# Nanobody substitutions at the surface of ribonuclease VapC

Target, bacterial ribonuclease VapC: MQSVLVDTSVWIDYFGGGARSAALETLIDDNLIVTNELILAELLPYLKIRRQLTVISLLETVRRLPLLIDWQDIIAMQIRCLRSGANGVGIPDLVIAQNALSGAGAIYSLDKHFQLIKRVCPRLVLFA

Starting binder, a 112-residue nanobody (VHH): EVQLVESGGGLVQAGGSLRLSCVASGITVEDGFLAWYRQPPGNERDWVATIFVDYIGYADSVKGRFTVSRDNAKNTLYLQMNSLEPEDTATYYCWDVGSQIWGQGTLVTVSS

Modelled complex:
């Protein structure tokens, strides 16, 4: 069973009690989830300011994929996104997609930008 | 000492609109981690929407009809509810994820 890179949107839904992250508890229990420094940098500052200690403790126990960035590949992916009309895809989304491709079996995200990225990067697996 | 006070509930006919307010003290709504829930009569509380920084997520049953927004000057979170259906009848609650404090709730009744 390959690991699942869980992005910021799923974590926010999970902590807010939303239904779209329902699979996350099973993935945690099965030790299938991974994160990276970019996702943590998006989440931890706000959580630490608000002293969300239990949430922070959970996130800090999640295994981290090394965030090794191939910038030429990021540039190439963005060119393909722009040519295909996927104009809302940001560099952080591309970095997360690249990290998933190199180090995880799938990405779990509620952000529709990863569907756009998959159109130009078909090897990207989106966790359903 | 977080406090959340909901208001704006009432009786409305199907197809109508209401805007609910959640006035916060002890936290700042601008960067708050907040959610709307609702409890239909005789049922458990159901998630409606979450807001955190720029993220806003909605339950499928309300997506496209309900909109969350903030008024930072009034430290107030809003839930704009359009195209109301009888199934939207519930007590609506504001919840602060960080402190786990709930508001007292405001009742919305949608008549057919």
């Amino acid at each position: 069973m390959q690991s699942v890179l869980v992005d910021t949107s799923v974590w926010i839904d999970y902590f807010g009690g939303g239904a779209r992250s329902a699979a996350l508890e099973t993935l945690i229990d099965d030790n299938l989830i991974v994160t990276n420094e970019l996702i943590l940098a998006e989440l931890l500052p706000y959580l630490k300011i608000r002293r969300q200690l239990t949430v922070i403790s959970l996130l800090e126990t999640v295994r981290r994929l090394p965030l090794l960035i191939d910038w030429q590949d990021i540039i190439a992916m963005q060119i393909r996104c722009l040519r295909s009309g996927a104009n809302g895809v940001g560099i952080p989304d591309l970095v997360i997609a690249q990290n998933a491709l190199s180090g995880a079996g799938a990405i779990y995200s509620l952000d529709k930008h990863f569907q756009l990225i998959k159109r130009v990067c078909p090897r990207l697996v989106l966790f359903a | 000492e977080v406090q959340l006070v909901e208001s704006g509930g009432g009786l409305v006919q199907a197809g109508g609109s209401l805007r609910l307010s959640c006035v916060a003290s002890g936290i700042t709504v601008e960067d708050g981690f907040l959610a709307w829930y609702r409890q239909p009569p005789g049922n458990e509380r159901d998630w409606v929407a979450t807001i955190f920084v720029d993220y806003i997520g909605y339950a499928d049953s309300v997506k496209g009809r309900f909109t969350v927004s903030r008024d930072n000057a009034k430290n107030t979170l809003y839930l704009q509810m359009n195209s109301l259906e009888p199934e939207d009848t519930a007590t609506y609650y504001c919840w602060d994820v960080g402190s786990q404090i709930w508001g007292q709730g405001t009742l919305v009744t949608v008549s057919s």

The site on VapC consists of helical residues T8, S9, I12, D13, F15, G16, E42, Y46, L47, R50 and K112, along with loop residues G17 through R20, Q52 and L110. Numbering runs sequentially along each chain and follows no antibody scheme.

At the start, the binder's CDR1 meets target I12 and F15 through F33, and target R50 through D31. In CDR2, F52, V53 and Y55 cover target S9, I12 and Y46, while CDR3 residues W95 and V97 rest on target G16 and F15. From the framework, Y37 hydrogen-bonds to the target's G16 backbone and W47 lies along target G17 to A19.

All structures and outcomes here come from computational prediction, not from measurement. Each variant is built on the baseline, the best design so far, and compared with it.

## CDR3 and CDR1 at the target's helices

G98F, in CDR3, ranks better than the starting design. The glycine only grazes target Q52, whereas the phenylalanine packs against target L47, R50 and Q52, and binder F33 picks up a contact with target G16. A leucine and the aliphatic stretches of arginine and glutamine make a reasonable bed for a ring, so the gain probably comes from covering that surface. G98F enters the baseline.

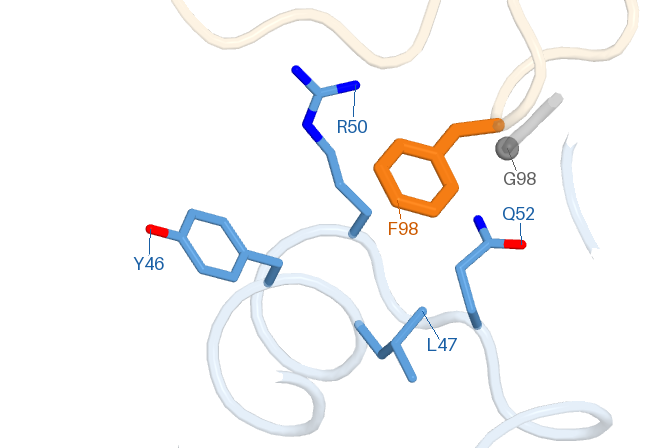
G98F beside target Y46, L47, R50 and Q52, with the old side chain in gray, the new one in orange and the target's residues in blue. Dashes in these pictures mark polar contacts in a single prediction; the text counts only contacts that most of the models share.

F33M, in CDR1, ranks about level with the baseline. Methionine keeps the phenylalanine's contacts with target I12 and F15 but gives up the one with G16. A long, flexible, nonpolar side chain can apparently stand in for the ring on this hydrophobic patch. With nothing gained, the baseline keeps F33.

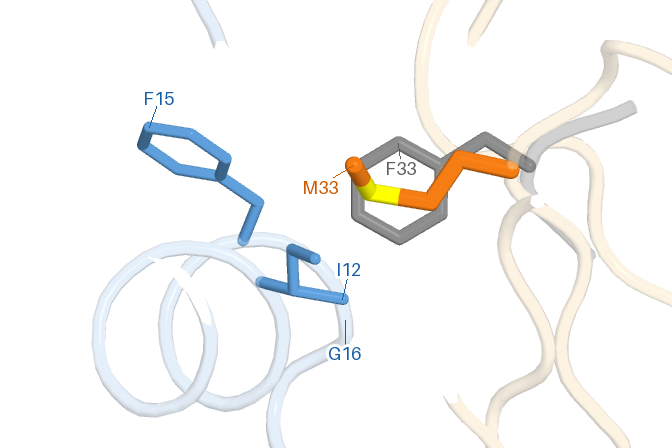
F33M with target I12, F15 and G16.

## CDR2 along the target's S9, I12 and Y46

G57N is predicted to weaken binding. The glycine makes only marginal contact with target R20. Asparagine forms a hydrogen bond to the backbone of target S9, and binder Y55 gains a contact with target T8, so the contacts alone do not explain the drop. One possibility is that the new bond fails to repay the cost of stripping water from a polar amide. The substitution is discarded.

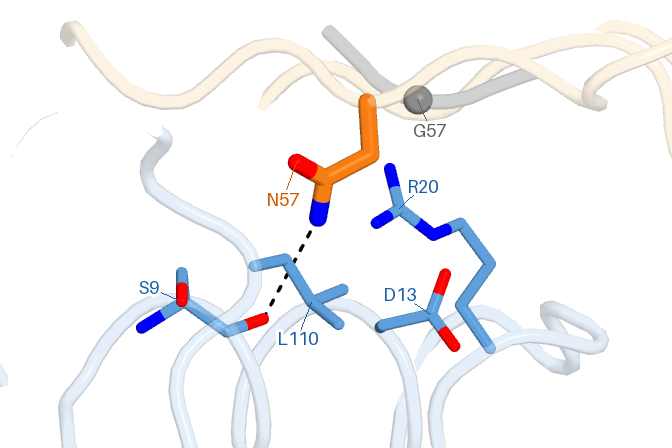
G57N among target S9, D13, R20 and L110.

V53T leaves the ranking essentially unchanged. Threonine has nearly the shape of valine, with a hydroxyl in place of one methyl group, and both pack on target Y46. This contact seems to tolerate a little polarity without profiting from it. V53 stays.

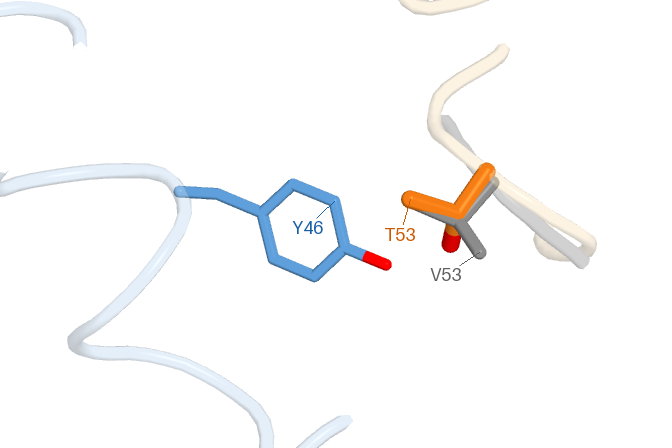
V53T next to target Y46.

With Y55K, the design ranks far worse. In the baseline, the tyrosine lies against target S9 and I12 and hydrogen-bonds to D13. The lysine variant has no reliably predicted arrangement on the target, so its contacts cannot be read. Although lysine might seem a natural partner for an aspartate, it lacks the ring's broad packing face, which is the likely problem. Y55 is retained.

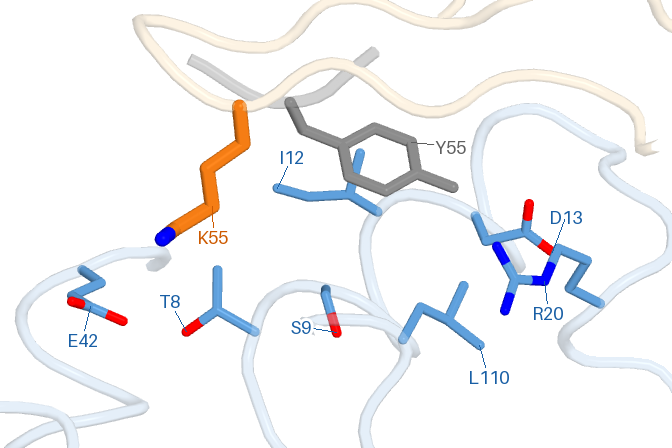
Y55K with target T8, S9, I12, D13, R20, E42 and L110.

## Around the target's I12, F15 and G16

W95R, in CDR3, is predicted to weaken binding sharply. The tryptophan rests on target G16, and with arginine the prediction no longer settles on a trustworthy complex. Glycine leaves the target's backbone exposed, a surface that a flat indole can cover closely. A flexible, charged side chain presumably does this poorly, and the baseline keeps W95.

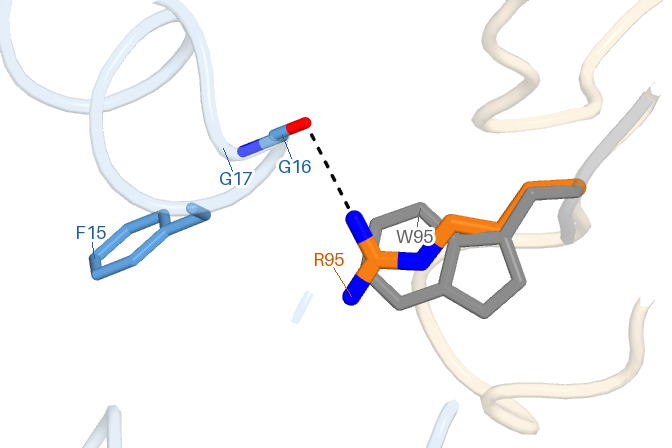
W95R near target F15, G16 and G17.

T50H, in the binder's CDR2, ranks much the same as the baseline. The threonine only brushes target I12 and G16. Histidine packs on target D13, but binder W95 loses its contact with G16, and the two changes may offset each other. The substitution is not carried forward.

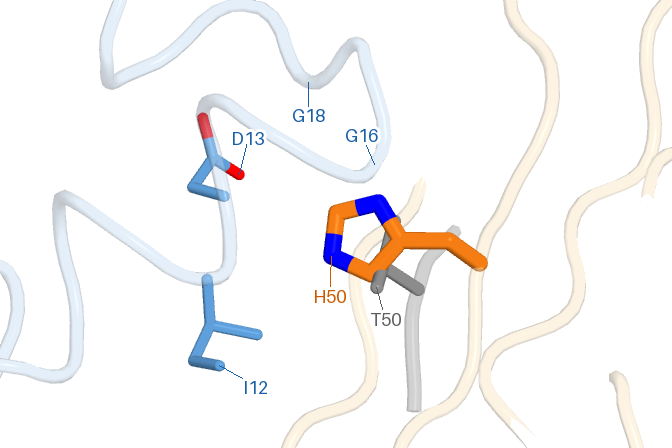
Binder substitution T50H with target I12, D13, G16 and G18.

F52L, also in CDR2, ranks far below the baseline. The binder's phenylalanine spans target I12 and Y46, while the leucine variant cannot be placed on the target with confidence. Because leucine is also nonpolar, hydrophobicity alone appears insufficient. The ring's reach and flat shape may be what allow it to meet both residues. F52 remains.

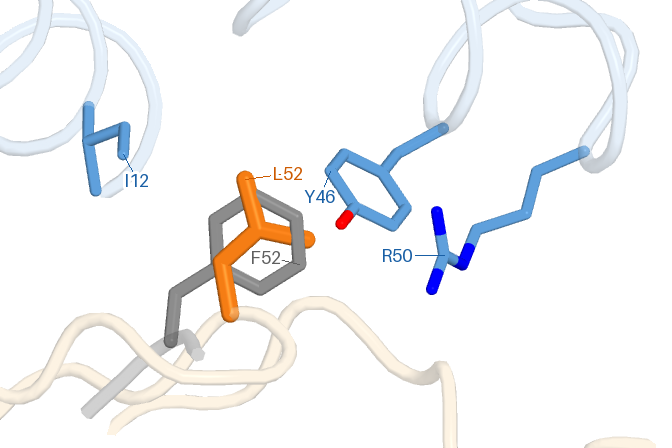
Binder substitution F52L with target I12, Y46 and R50.

For F33Q, the prediction is much weaker binding. The phenylalanine's packing on target I12, F15 and G16 gives way to an uncertain model of the complex. Glutamine is close in length to the tolerated methionine, which suggests that the trouble lies in putting a polar amide against a hydrophobic patch. The variant is dropped.

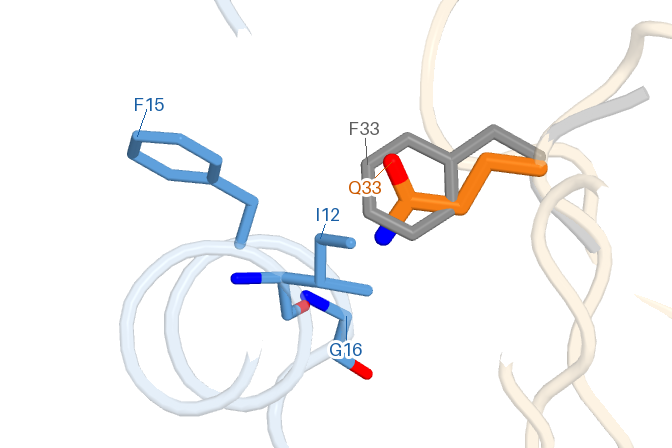
F33Q overlaid on the baseline's pose, with target I12, F15 and G16.

T50V ranks far worse. The binder's threonine has only glancing contact with target I12 and G16, yet replacing its hydroxyl with a methyl group leaves no dependable binding geometry. The contacts do not account for so large an effect. Threonine and the tolerated histidine can both form side-chain hydrogen bonds, which may matter here, perhaps within the nanobody itself. T50 is kept.

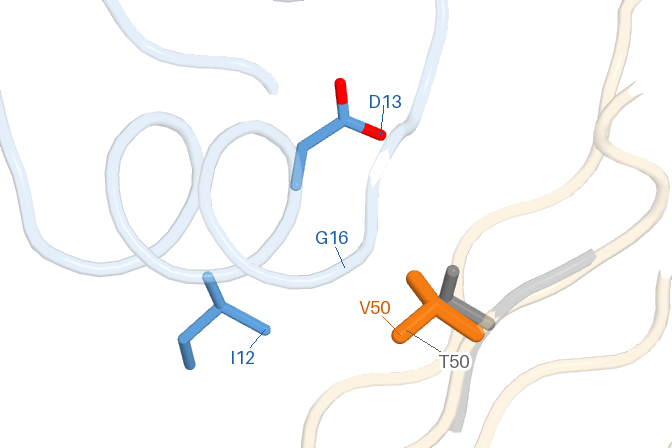
Binder substitution T50V with target I12, D13 and G16.

T50R is predicted to weaken binding severely. In place of the threonine's light touch on target I12 and G16, there is no credible docked structure to inspect. Arginine can form hydrogen bonds, so that ability is not enough, and its length or charge may be hard to accommodate even with target D13 nearby. The binder keeps T50.

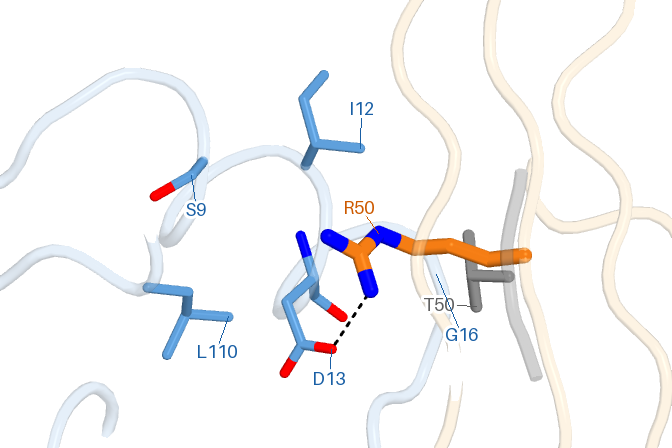
Binder substitution T50R with target S9, I12, D13, G16 and L110.

F33T ranks much worse than the baseline. The ring that covers target I12, F15 and G16 becomes a short, polar side chain, and the binder's placement becomes unreliable. Taken with the methionine and glutamine variants, this suggests that position 33 needs both reach and nonpolar character. F33 stays in place.

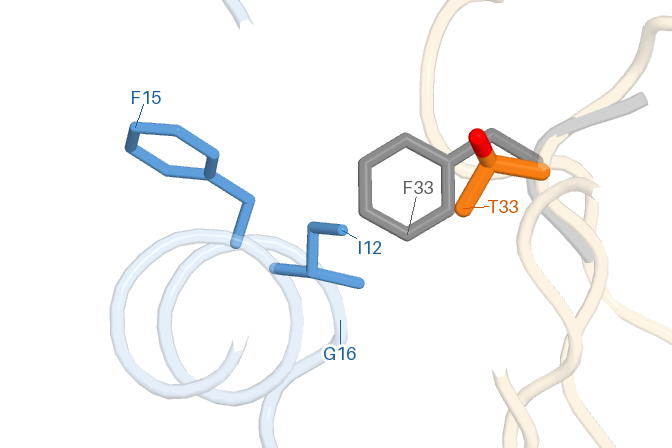
F33T overlaid on the baseline's pose, with target I12, F15 and G16.

## CDR1 beside the target's R50

D31Q makes no appreciable difference to the ranking. The aspartate hydrogen-bonds to target R50 through a backbone atom in the starting design, but in the current baseline it hardly reaches that residue. Glutamine has no consistent target contact. Elsewhere, binder D96 forms a salt bridge with target R50 and binder V97 packs on target G16, without a net benefit. Position 31 appears peripheral, and D31 is retained.

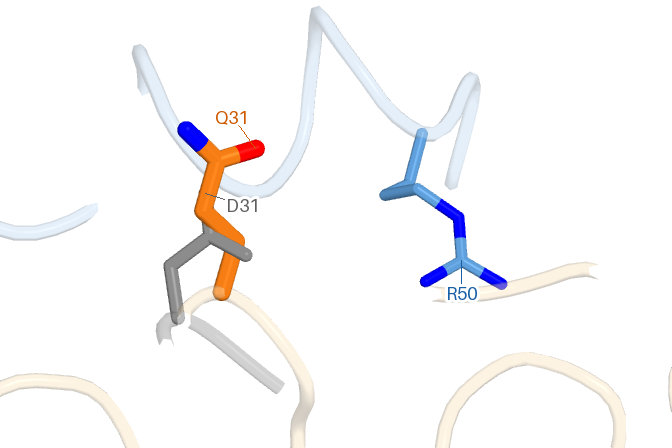
D31Q near target R50.

## CDR2 between the target's R20 and Y46

G57I is predicted to strengthen binding. Where glycine just grazes target R20, isoleucine packs against target I12, D13, R20 and L110. The surroundings change too: binder Y55 reaches target T8, binder Y58 makes a backbone hydrogen bond with target R20, and framework D60 forms a salt bridge with the same arginine.

Since asparagine at this position ranks worse, simply adding a side chain is not the explanation. A nonpolar one probably suits the space bordered by target I12 and L110, and may help seat the neighboring binder residues against R20. G57I joins G98F in the baseline.

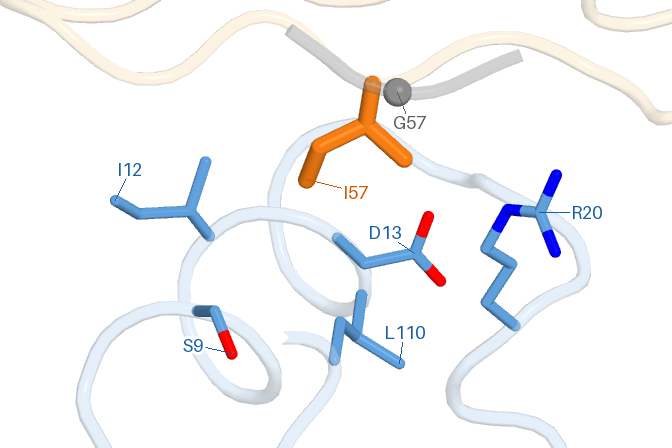
G57I among target S9, I12, D13, R20 and L110.

V53L ranks better than this updated baseline. Leucine packs on target Y46 just as valine does, and binder Y55 gains a contact with target E42. Given that the valine-sized threonine changes little, the longer side chain may fit the target's tyrosine better or shift the loop slightly toward E42. V53L is carried forward.

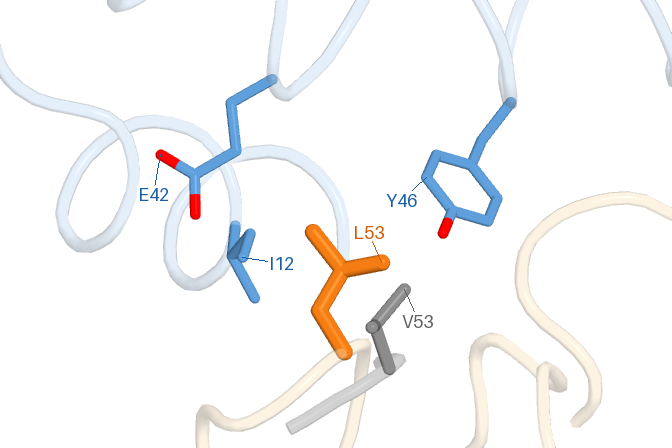
V53L with target I12, E42 and Y46.

## CDR3 at the target's L47, R50 and Q52

F98G, which restores the original CDR3 residue, is predicted to weaken binding. The ring's packing on target L47, R50 and Q52 disappears. Glycine makes a backbone hydrogen bond with target Q52 and binder I27 packs on target R50, but these evidently fall short of replacing it. The phenylalanine thus still contributes alongside the CDR2 substitutions, and it remains in the baseline.

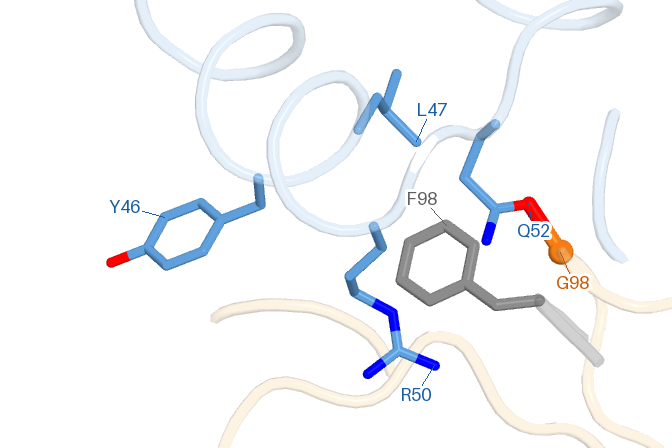
F98G with target Y46, L47, R50 and Q52.

## CDR2 beside the target's R20 and L110

I57K ranks far worse than the baseline. Isoleucine sits against target I12, D13, R20 and L110, whereas the lysine variant yields no convincing complex. Lysine could in principle pair with D13, but it would also bring a positive charge close to R20 and into partly nonpolar surroundings. Like the asparagine result, this points to a preference for a hydrophobic side chain. I57 is kept.

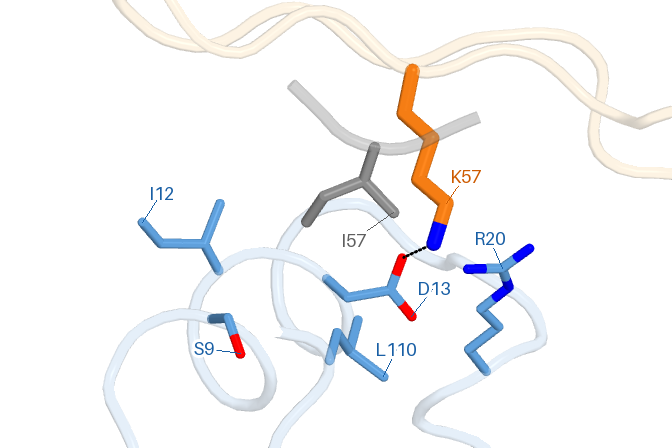
I57K among target S9, I12, D13, R20 and L110.

Y58V has little effect on predicted binding. Tyrosine and valine both make the backbone hydrogen bond with target R20. An interaction carried by the main chain need not depend on the side chain, which likely explains why the ring can be removed. The baseline keeps Y58.

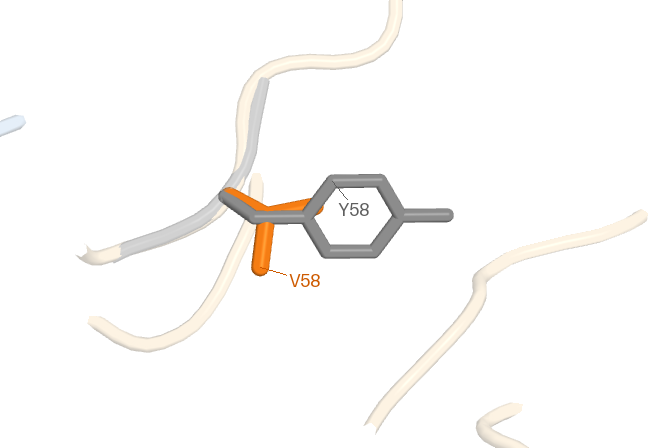
Y58V, with no target residue close enough to be drawn.

## The resulting complex

The best design is V53L/G57I/G98F. It ranks far better than the starting nanobody, and its interface is predicted with confidence.

Final binder: EVQLVESGGGLVQAGGSLRLSCVASGITVEDGFLAWYRQPPGNERDWVATIFLDYIIYADSVKGRFTVSRDNAKNTLYLQMNSLEPEDTATYYCWDVFSQIWGQGTLVTVSS

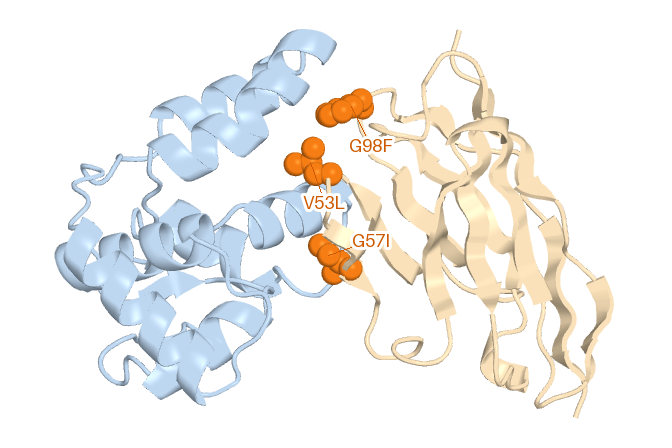
The whole final complex, with the target in pale blue, the binder in pale orange and the side chains that differ from the start as orange spheres.

## What VapC wants from a binder

The predictions favor a largely aromatic and nonpolar binder face around target I12, F15, G16 and Y46. Binder position 33 does best with a large hydrophobic side chain, either phenylalanine or methionine. Phenylalanine is favored over leucine at 52, and tryptophan over arginine at 95. Tyrosine is favored at 55, where in the final model it covers target T8, S9, I12 and E42 and hydrogen-bonds to E42.

The predicted gains come from extending that nonpolar face: isoleucine at 57 between target I12, D13, R20 and L110, leucine at 53 on target Y46, and phenylalanine at 98 across target L47, R50 and Q52.

Polar contacts complete the modelled interface, with binder Y37 bonded to the target's G16 backbone and both D60 and the Y58 backbone engaging target R20. Binder Y37, W47, D60 and V97 are never substituted, so their importance is untested. The same holds for K63, which remains near the like charges of target R20 and K112. Positions 31 and 58 each tolerate the substitution tried.

The predictions argue against lysine at binder positions 55 and 57 and arginine at 50 and 95, even where an acidic target residue is close. They also disfavor polar side chains at 33 and 57. Binder position 50 calls for caution despite its slight contact, since it accepts threonine or histidine but not the seemingly conservative valine. On this target, well-fitted nonpolar packing is predicted to do more for binding than an added hydrogen bond or positive charge.